Mutating a nanobody against a prolyl 4-hydroxylase domain protein

The target was prolyl 4-hydroxylase alpha subunit Fe(2+) 2OG dioxygenase domain-containing protein.

Target sequence: MKVINNVIPKKYQDQIEKMMLSLEFDWHFLDDITYALNGENDDPKRVEFPDAKGSPGFAHMFYHKPDGVDIMSKNYLFILPLLLSFVEEDNFELLRIKGGLLLPTGIGYNQPHIDADVPHKVGLYYVNESDGDTVFFNKNNQVEKRVQPKKGSVVIFDGSTYHASSCPLYHNKRVVINFNYV

Starting nanobody, numbered sequentially along the chain: EVQLVESGGGLVQPGGSLRLSCAASGFTSSKYIMAWFRQAPGKEREGVSGIYSNGDVKYYADSVKGRFTISSDNAKNTVYLQMNSLRPEDTAVYYCARLDLDSISTVEEGLFGYWGKGTLVTVSS

The two are predicted to dock like this:
Amino acid sequence: MKVINNVIPKKYQDQIEKMMLSLEFDWHFLDDITYALNGENDDPKRVEFPDAKGSPGFAHMFYHKPDGVDIMSKNYLFILPLLLSFVEEDNFELLRIKGGLLLPTGIGYNQPHIDADVPHKVGLYYVNESDGDTVFFNKNNQVEKRVQPKKGSVVIFDGSTYHASSCPLYHNKRVVINFNYV
Amino acid sequence: EVQLVESGGGLVQPGGSLRLSCAASGFTSSKYIMAWFRQAPGKEREGVSGIYSNGDVKYYADSVKGRFTISSDNAKNTVYLQMNSLRPEDTAVYYCARLDLDSISTVEEGLFGYWGKGTLVTVSS
Repeated sequence: MKVINNVIPKKYQDQIEKMMLSLEFDWHFLDDITYALNGENDDPKRVEFPDAKGSPGFAHMFYHKPDGVDIMSKNYLFILPLLLSFVEEDNFELLRIKGGLLLPTGIGYNQPHIDADVPHKVGLYYVNESDGDTVFFNKNNQVEKRVQPKKGSVVIFDGSTYHASSCPLYHNKRVVINFNYV
Repeated sequence: EVQLVESGGGLVQPGGSLRLSCAASGFTSSKYIMAWFRQAPGKEREGVSGIYSNGDVKYYADSVKGRFTISSDNAKNTVYLQMNSLRPEDTAVYYCARLDLDSISTVEEGLFGYWGKGTLVTVSS
């Protein structure tokens, strides 16, 4: 696990936040933020945690590859330099880029999951000043580590690591961009 | 001095094809994005397609997916846009643009710091 602060210049951080909070940005409501935009579970091997909560939220798919076909939002070109600022490999395969928005709808962590059932890496970028830790779990389904959101930071971790978001308690929104790549 | 030079624009009938080229010179960064933007009269400039310097990571606007293909020849420092099944709505000035990742700057016009002069594409019967 690696955390990089101020991974991109502050002006670019501010532009990403402004774009994602603008009236033109296409957010899609989900009854449970761990579900795919089509209402299906993002984690095909979803492990239920008895203390986890379901939270409504919003998602935006910048990039995904259903059935091997690349689908990109109009905002993908603008976000691509962020990805390229933290990916160290010259050759990588992009699997998915998902924006997430959580509101202050309760305490505790949301359902722990993995983003895909294939080997991958995760880059989780924190878009705004917020609280609501990202919680990481060990193989015994116990909390092993927490990462506090910090605007302009990315946490990079192995995709086999179960993780969960938490809703903000002291801010009115928590916005992230989740990058999945090989 | 750095330079981006577009070529390949012209007049074509609907359903026809054109291939745009953008020759880059004087750049030193090995990590960059090359992109095509277009601007029709009375409209805002819009992104059409982009390619990362590794040749593999690509972007296409919804309006051109399946019809346009971006590619690069790094030996020639040239990026191509193959435009097939052209429509009257594709009529615009097409601009080549470049963003060097080691010197990202944000301006009100967007992230791309280098621009060509543009090449006109007219799709008309």

All structures and outcomes described here were computed predictions, and none was tested by experiment.

1. The first variant combined Lys31→Arg in CDR1 with Leu99→Ile in CDR3. Lys31 had only grazed the target's Asp90, while Leu99 had rested against its Pro81. The variant was predicted to bind better than the starting nanobody and became the current lead. Arg31 hydrogen-bonded to the backbone of target Leu84, the binder's Tyr52 gained a hydrogen bond to target Asp90, and Ile99 made no lasting contact. Arginine's longer reach and extra hydrogen-bond donors may have helped, but the mutations were not tested separately.

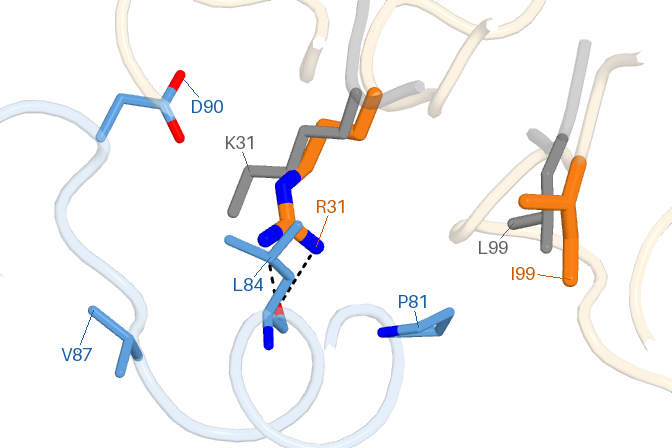
Lys31→Arg and Leu99→Ile, with old side chains in gray, new ones in orange, and target Pro81, Leu84, Val87 and Asp90 in blue. The close-ups each come from a single predicted structure, whose polar contacts are dashed; some don't hold up in repeat predictions, and the text doesn't count them.

2. Ile104→Leu changed a CDR3 residue that had lain against target Pro9 and Tyr12. Predicted binding was stronger, and the mutation was carried forward. Leu104 touched target Pro9 and Pro81, suggesting that a branch farther from the backbone fitted better between these nonpolar rings.

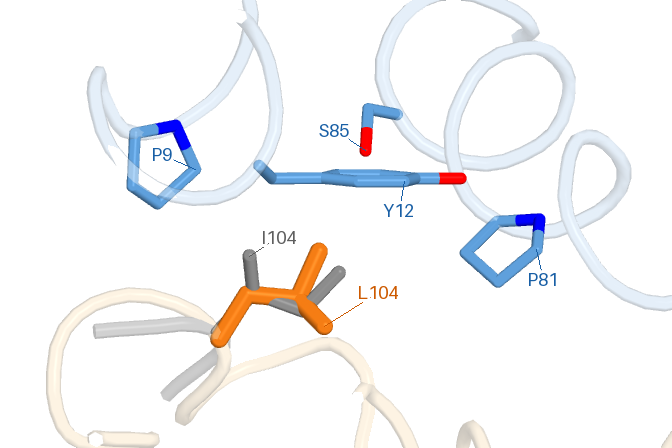
Ile104→Leu with target Pro9, Tyr12, Pro81 and Ser85.

3. Val57→Leu in CDR2 came with Leu101→Ile in CDR3. Val57 had contacted target Leu80 and Phe92, and Leu101 had contacted target Pro81 and Leu84. The computed comparison with the current lead favored the variant, so both mutations were kept. Leu57 additionally reached target Leu84 and Leu94, Ile101 retained the old partners, and the backbone of binder Glu108 gained a hydrogen bond to target Lys11. Fuller coverage of a hydrophobic patch was a plausible reason, though neither mutation could be credited alone.

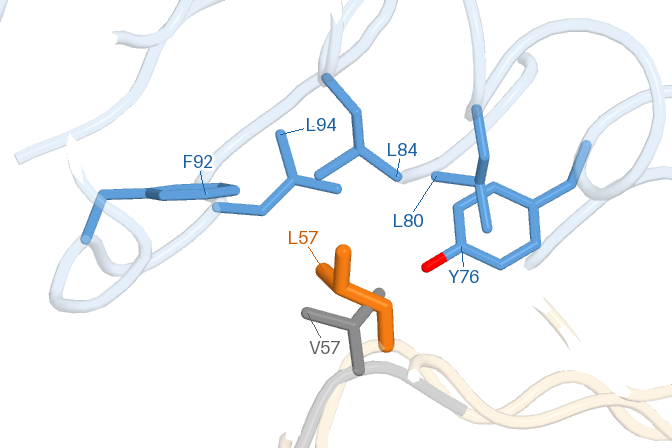
Val57→Leu with target Tyr76, Leu80, Leu84, Phe92 and Leu94.

4. Ile33→Val in CDR1 was paired with Glu109→Asp in CDR3. Ile33 had sat against Leu80, Pro81 and Leu84 on a target helix, while Glu109 had brushed target Gln15. Predicted affinity stayed about level, and the current lead was retained. Val33 only skimmed target Leu77 and Leu84, Asp109 had no stable partner, and the backbone bond from binder Glu108 to target Lys11 disappeared. The contacts did not explain why these losses were tolerated.

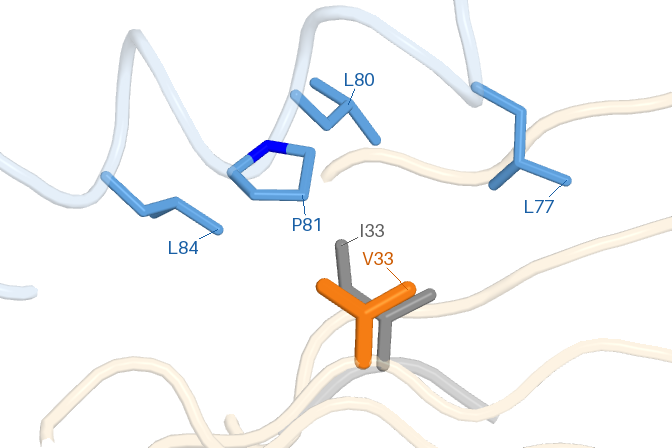
Ile33→Val with target Leu77, Leu80, Pro81 and Leu84.

5. Ile33→Phe was combined with Tyr52→Met in CDR2. Ile33 had touched target Leu80, Pro81 and Leu84, and Tyr52 had leaned on target Leu84 and Asp90, hydrogen-bonding to the latter. With this pair included, the binder was expected to fall far short of the current lead, and both were dropped. Phe33 met target Leu77 and Leu80, and Met52 met target Leu80, Leu84 and Phe92. The binder's Arg31 and Asn54 switched their hydrogen bonds to other parts of the target backbone, and its Leu57 lost target Leu80. A bulky ring may have displaced the loops, although losing the tyrosine could also have mattered.

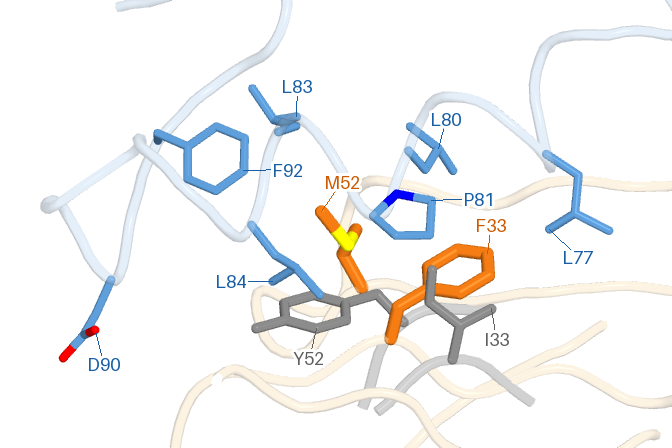
Ile33→Phe and Tyr52→Met with target residues including Leu77, Leu80, Leu84, Asp90 and Phe92.

6. Ser105→Phe replaced a CDR3 residue in faint contact with target Pro9. The modelled complex seemed about as tightly bound as before, so the current lead stood. Phe105 settled against that proline, and binder Arg31 gained a hydrogen bond to the backbone of target Val87. The added nonpolar contact may have been too peripheral to matter.

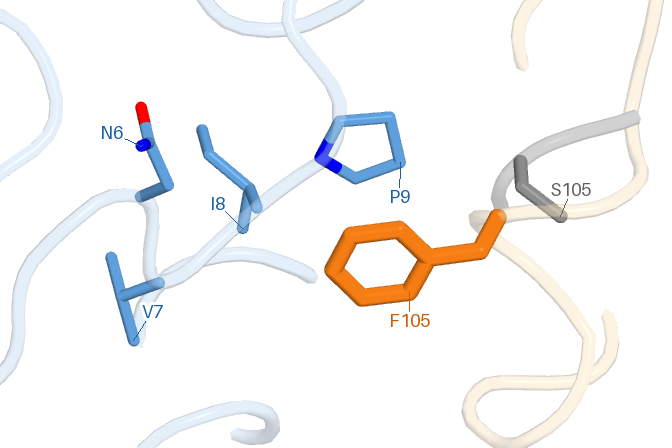
Ser105→Phe with target Asn6, Val7, Ile8 and Pro9.

7. Arg31→Phe came with Phe112→Trp in CDR3. In the current lead, Arg31 had both its hydrogen bond to the backbone of target Leu84 and a salt bridge with target Asp90, while Phe112 lay against target Leu77. The variant was predicted to bind far worse and was discarded. Trp112 kept the same partner, but Phe31 merely grazed target Asp90. Binder Tyr52 also lost its hold on that aspartate, and binder Leu57 lost target Leu84. The phenyl ring's inability to replace arginine's polar bonds was a likely cause, though a cost from tryptophan could not be excluded.

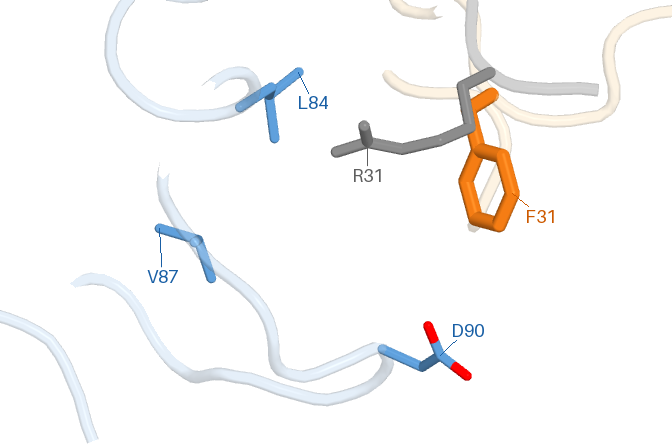
Arg31→Phe with target Leu84, Val87 and Asp90.

8. Tyr52→Phe was paired with the reversion Ile99→Leu. Tyr52 had touched target Leu84 and hydrogen-bonded to target Asp90, while Ile99 had scarcely reached target Pro81. The prediction put this variant roughly on a par with the current lead, which was kept. Phe52 rested on both of the tyrosine's partners without the hydrogen bond, and Leu99 again lay against the proline. Binder Arg31 added a bond to the backbone of target Val87 and contact with target Glu88. The hydroxyl appeared dispensable, unless these gains masked its loss.

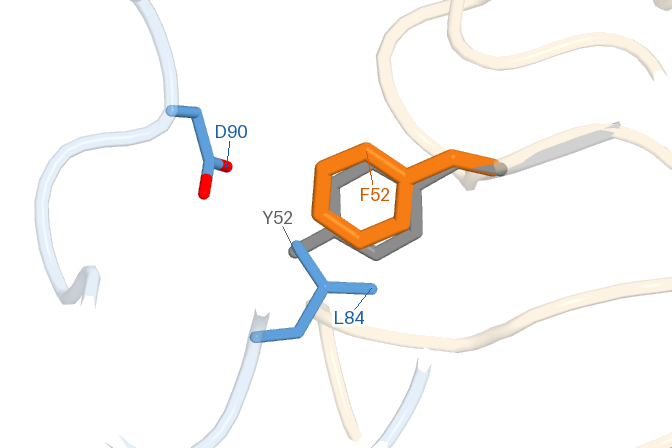
Tyr52→Phe with target Leu84 and Asp90.

9. Gly110→Glu added an acidic side chain where CDR3 had lightly touched target Gln15. Computed affinity held about steady, and the mutation was not adopted. Glu110 found no consistent partner, probably leaving its charge in the solvent.

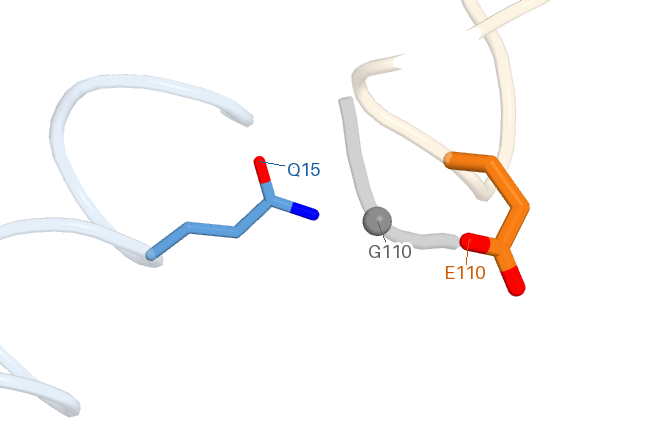
Gly110→Glu with target Gln15.

10. Leu111→Val shortened a CDR3 side chain nestled against target Tyr12, Phe78 and Pro81. With valine there, the binder was expected to track the current lead closely, and leucine stayed. Val111 reached the same residues, although binder Glu108 lost its backbone bond to target Lys11. A smaller branched side chain apparently sufficed for this patch.

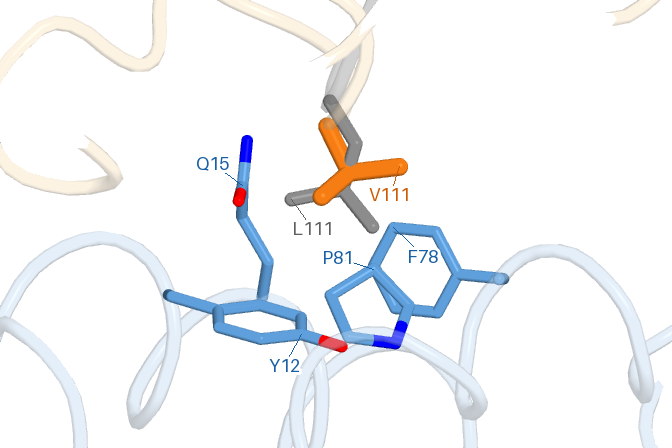
Leu111→Val with target Tyr12, Gln15, Phe78 and Pro81.

11. Tyr59→Phe in CDR2 was combined with Leu111→Met. Tyr59 had spanned target Met72, Lys74, Tyr76 and Leu77, and Leu111 had touched target Tyr12, Phe78 and Pro81. The modelled complex seemed far more loosely bound, and neither mutation was kept. Phe59 held only target Tyr76 and Leu77, and Met111 had no stable contact. Despite some new contacts, including binder Phe37 with target Leu77, the binder's Arg31 and Tyr52 lost their bonds to target Asp90. Either the missing hydroxyl or the more flexible methionine could have unsettled the interface.

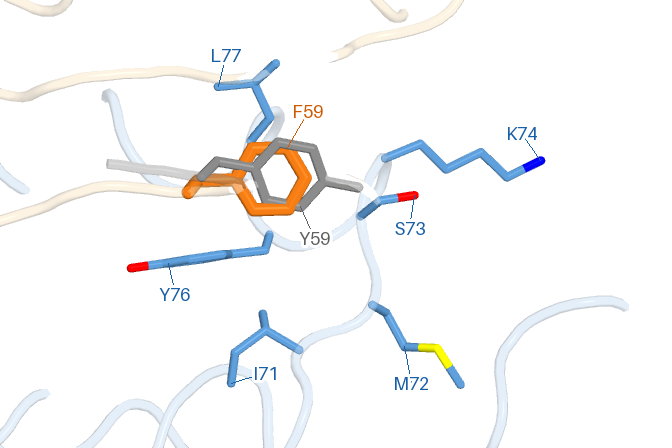
Tyr59→Phe with target residues including Met72, Lys74, Tyr76 and Leu77.

12. Ile33→Pro came with Asn54→Thr in CDR2. Ile33 had covered target Leu80, Pro81 and Leu84, and Asn54 had hydrogen-bonded to the backbone of target Asp90. The variant was predicted to bind far worse than the current lead and was set aside. It could not be placed reliably on the target, so its contacts offered no explanation. Proline might have distorted CDR1, or threonine might have suited the CDR2 turn poorly.

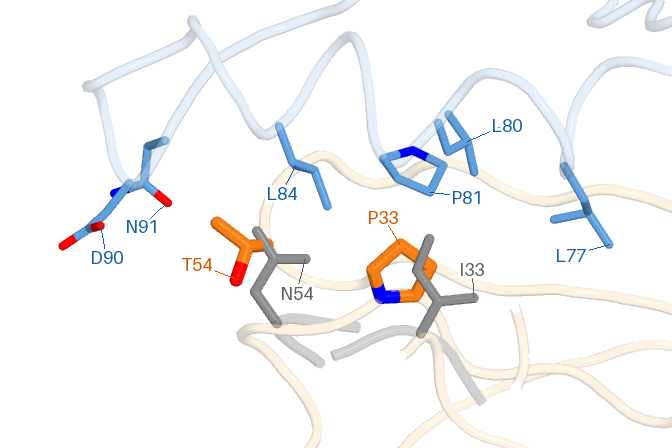
Ile33→Pro and Asn54→Thr with target residues including Leu80, Pro81, Leu84 and Asp90.

13. Arg31→Tyr, made alone, replaced the residue bonded to the target's Leu84 backbone and Asp90 side chain. Predicted binding was much weaker, so arginine stayed. Tyr31 only brushed target Asp90, binder Tyr52 lost that aspartate, and binder Leu57 lost target Leu84. Phenylalanine at position 31 had been accompanied by the same losses, suggesting that arginine's charge and hydrogen bonds also held neighboring contacts in place.

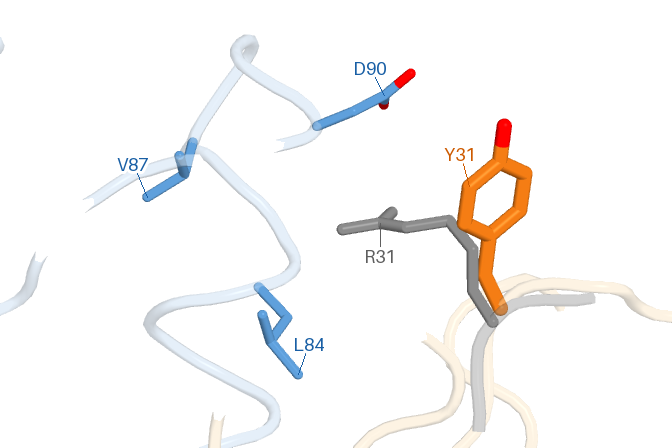
Arg31→Tyr with target Leu84, Val87 and Asp90.

14. Glu108→Leu changed a CDR3 residue that had held target Lys11 through a salt bridge and a backbone hydrogen bond. The computed comparison came out about even, leaving the current lead in place. Leu108 made only glancing contact with target Lys11 and Gln15. The lost bonds may have been worth little because water competes for exposed polar groups.

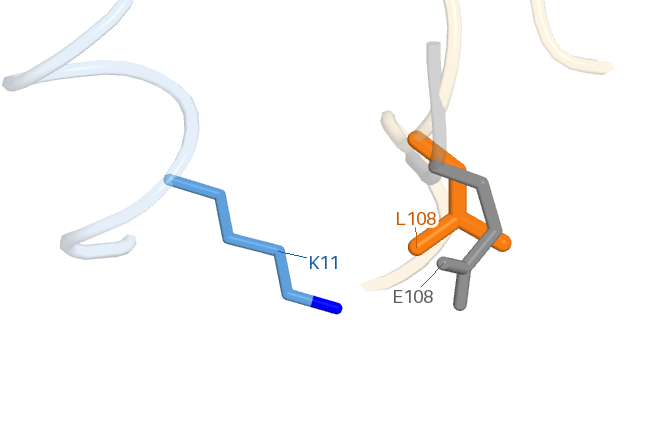
Glu108→Leu with target Lys11.

15. Tyr59→Arg was paired with Leu111→Pro. Tyr59 had lain along target Met72, Lys74, Tyr76 and Leu77, and Leu111 against target Tyr12, Phe78 and Pro81. Predicted affinity fell sharply, and the variant was rejected. Arg59 kept most of those partners and hydrogen-bonded to the backbone of target Ser73, while Pro111 kept all of leucine's. Elsewhere, CDR3 gained contacts with target Ile8 and Gln15, but binder Leu57 lost target Leu84 and Phe92, and binder Leu104 lost target Pro81. Either mutation may have shifted the binder, trading central hydrophobic contacts for peripheral ones.

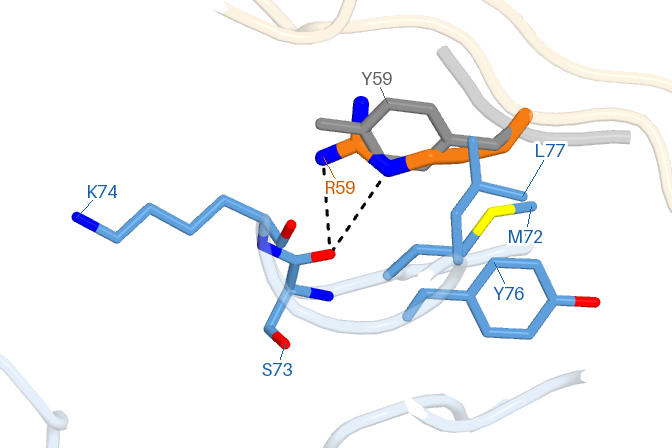
Tyr59→Arg with target Met72, Ser73, Lys74, Tyr76 and Leu77.

The best design overall was variant 3, carrying Lys31→Arg, Val57→Leu, Leu99→Ile, Leu101→Ile and Ile104→Leu. It was predicted to bind far better than the starting nanobody, with a confidently modelled interface.

Final sequence: EVQLVESGGGLVQPGGSLRLSCAASGFTSSRYIMAWFRQAPGKEREGVSGIYSNGDLKYYADSVKGRFTISSDNAKNTVYLQMNSLRPEDTAVYYCARIDIDSLSTVEEGLFGYWGKGTLVTVSS

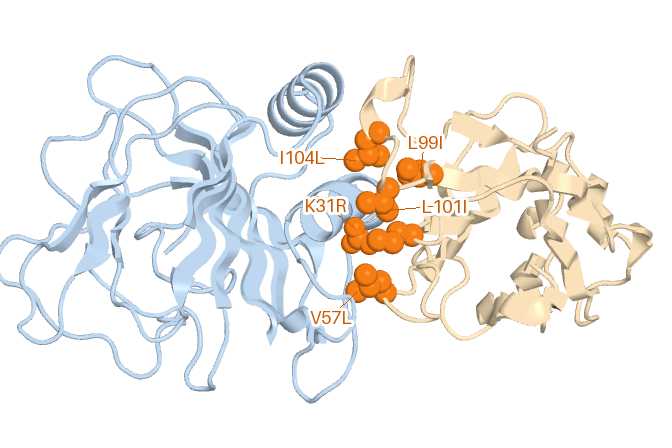
The final complex, with the target in pale blue, the binder in pale orange and the side chains that differ from the start as orange spheres.

The predictions favored a binder that covered the target's hydrophobic surface around Leu80, Pro81 and Leu84 with aliphatic side chains: Ile33, Leu57, Ile101, Leu104 and Leu111. Valine was tolerated at binder positions 33 and 111. Aromatic rings flanked this core, with binder Tyr59 and Phe112 against target Leu77, and tyrosine or phenylalanine at position 52 against target Leu84 and Asp90. The clearest single preference was for arginine at binder position 31, linking the target's Leu84 backbone and Asp90, with binder Asn54 bonding nearby. The changes tried at binder positions 105, 108, 109 and 110 made little predicted difference.

The predictions argued against an aromatic residue at binder position 31. They also disfavored Phe33 with Met52, Pro33 with Thr54, Phe59 with Met111, and Arg59 with Pro111, although those warnings applied to the pairs rather than to either member alone.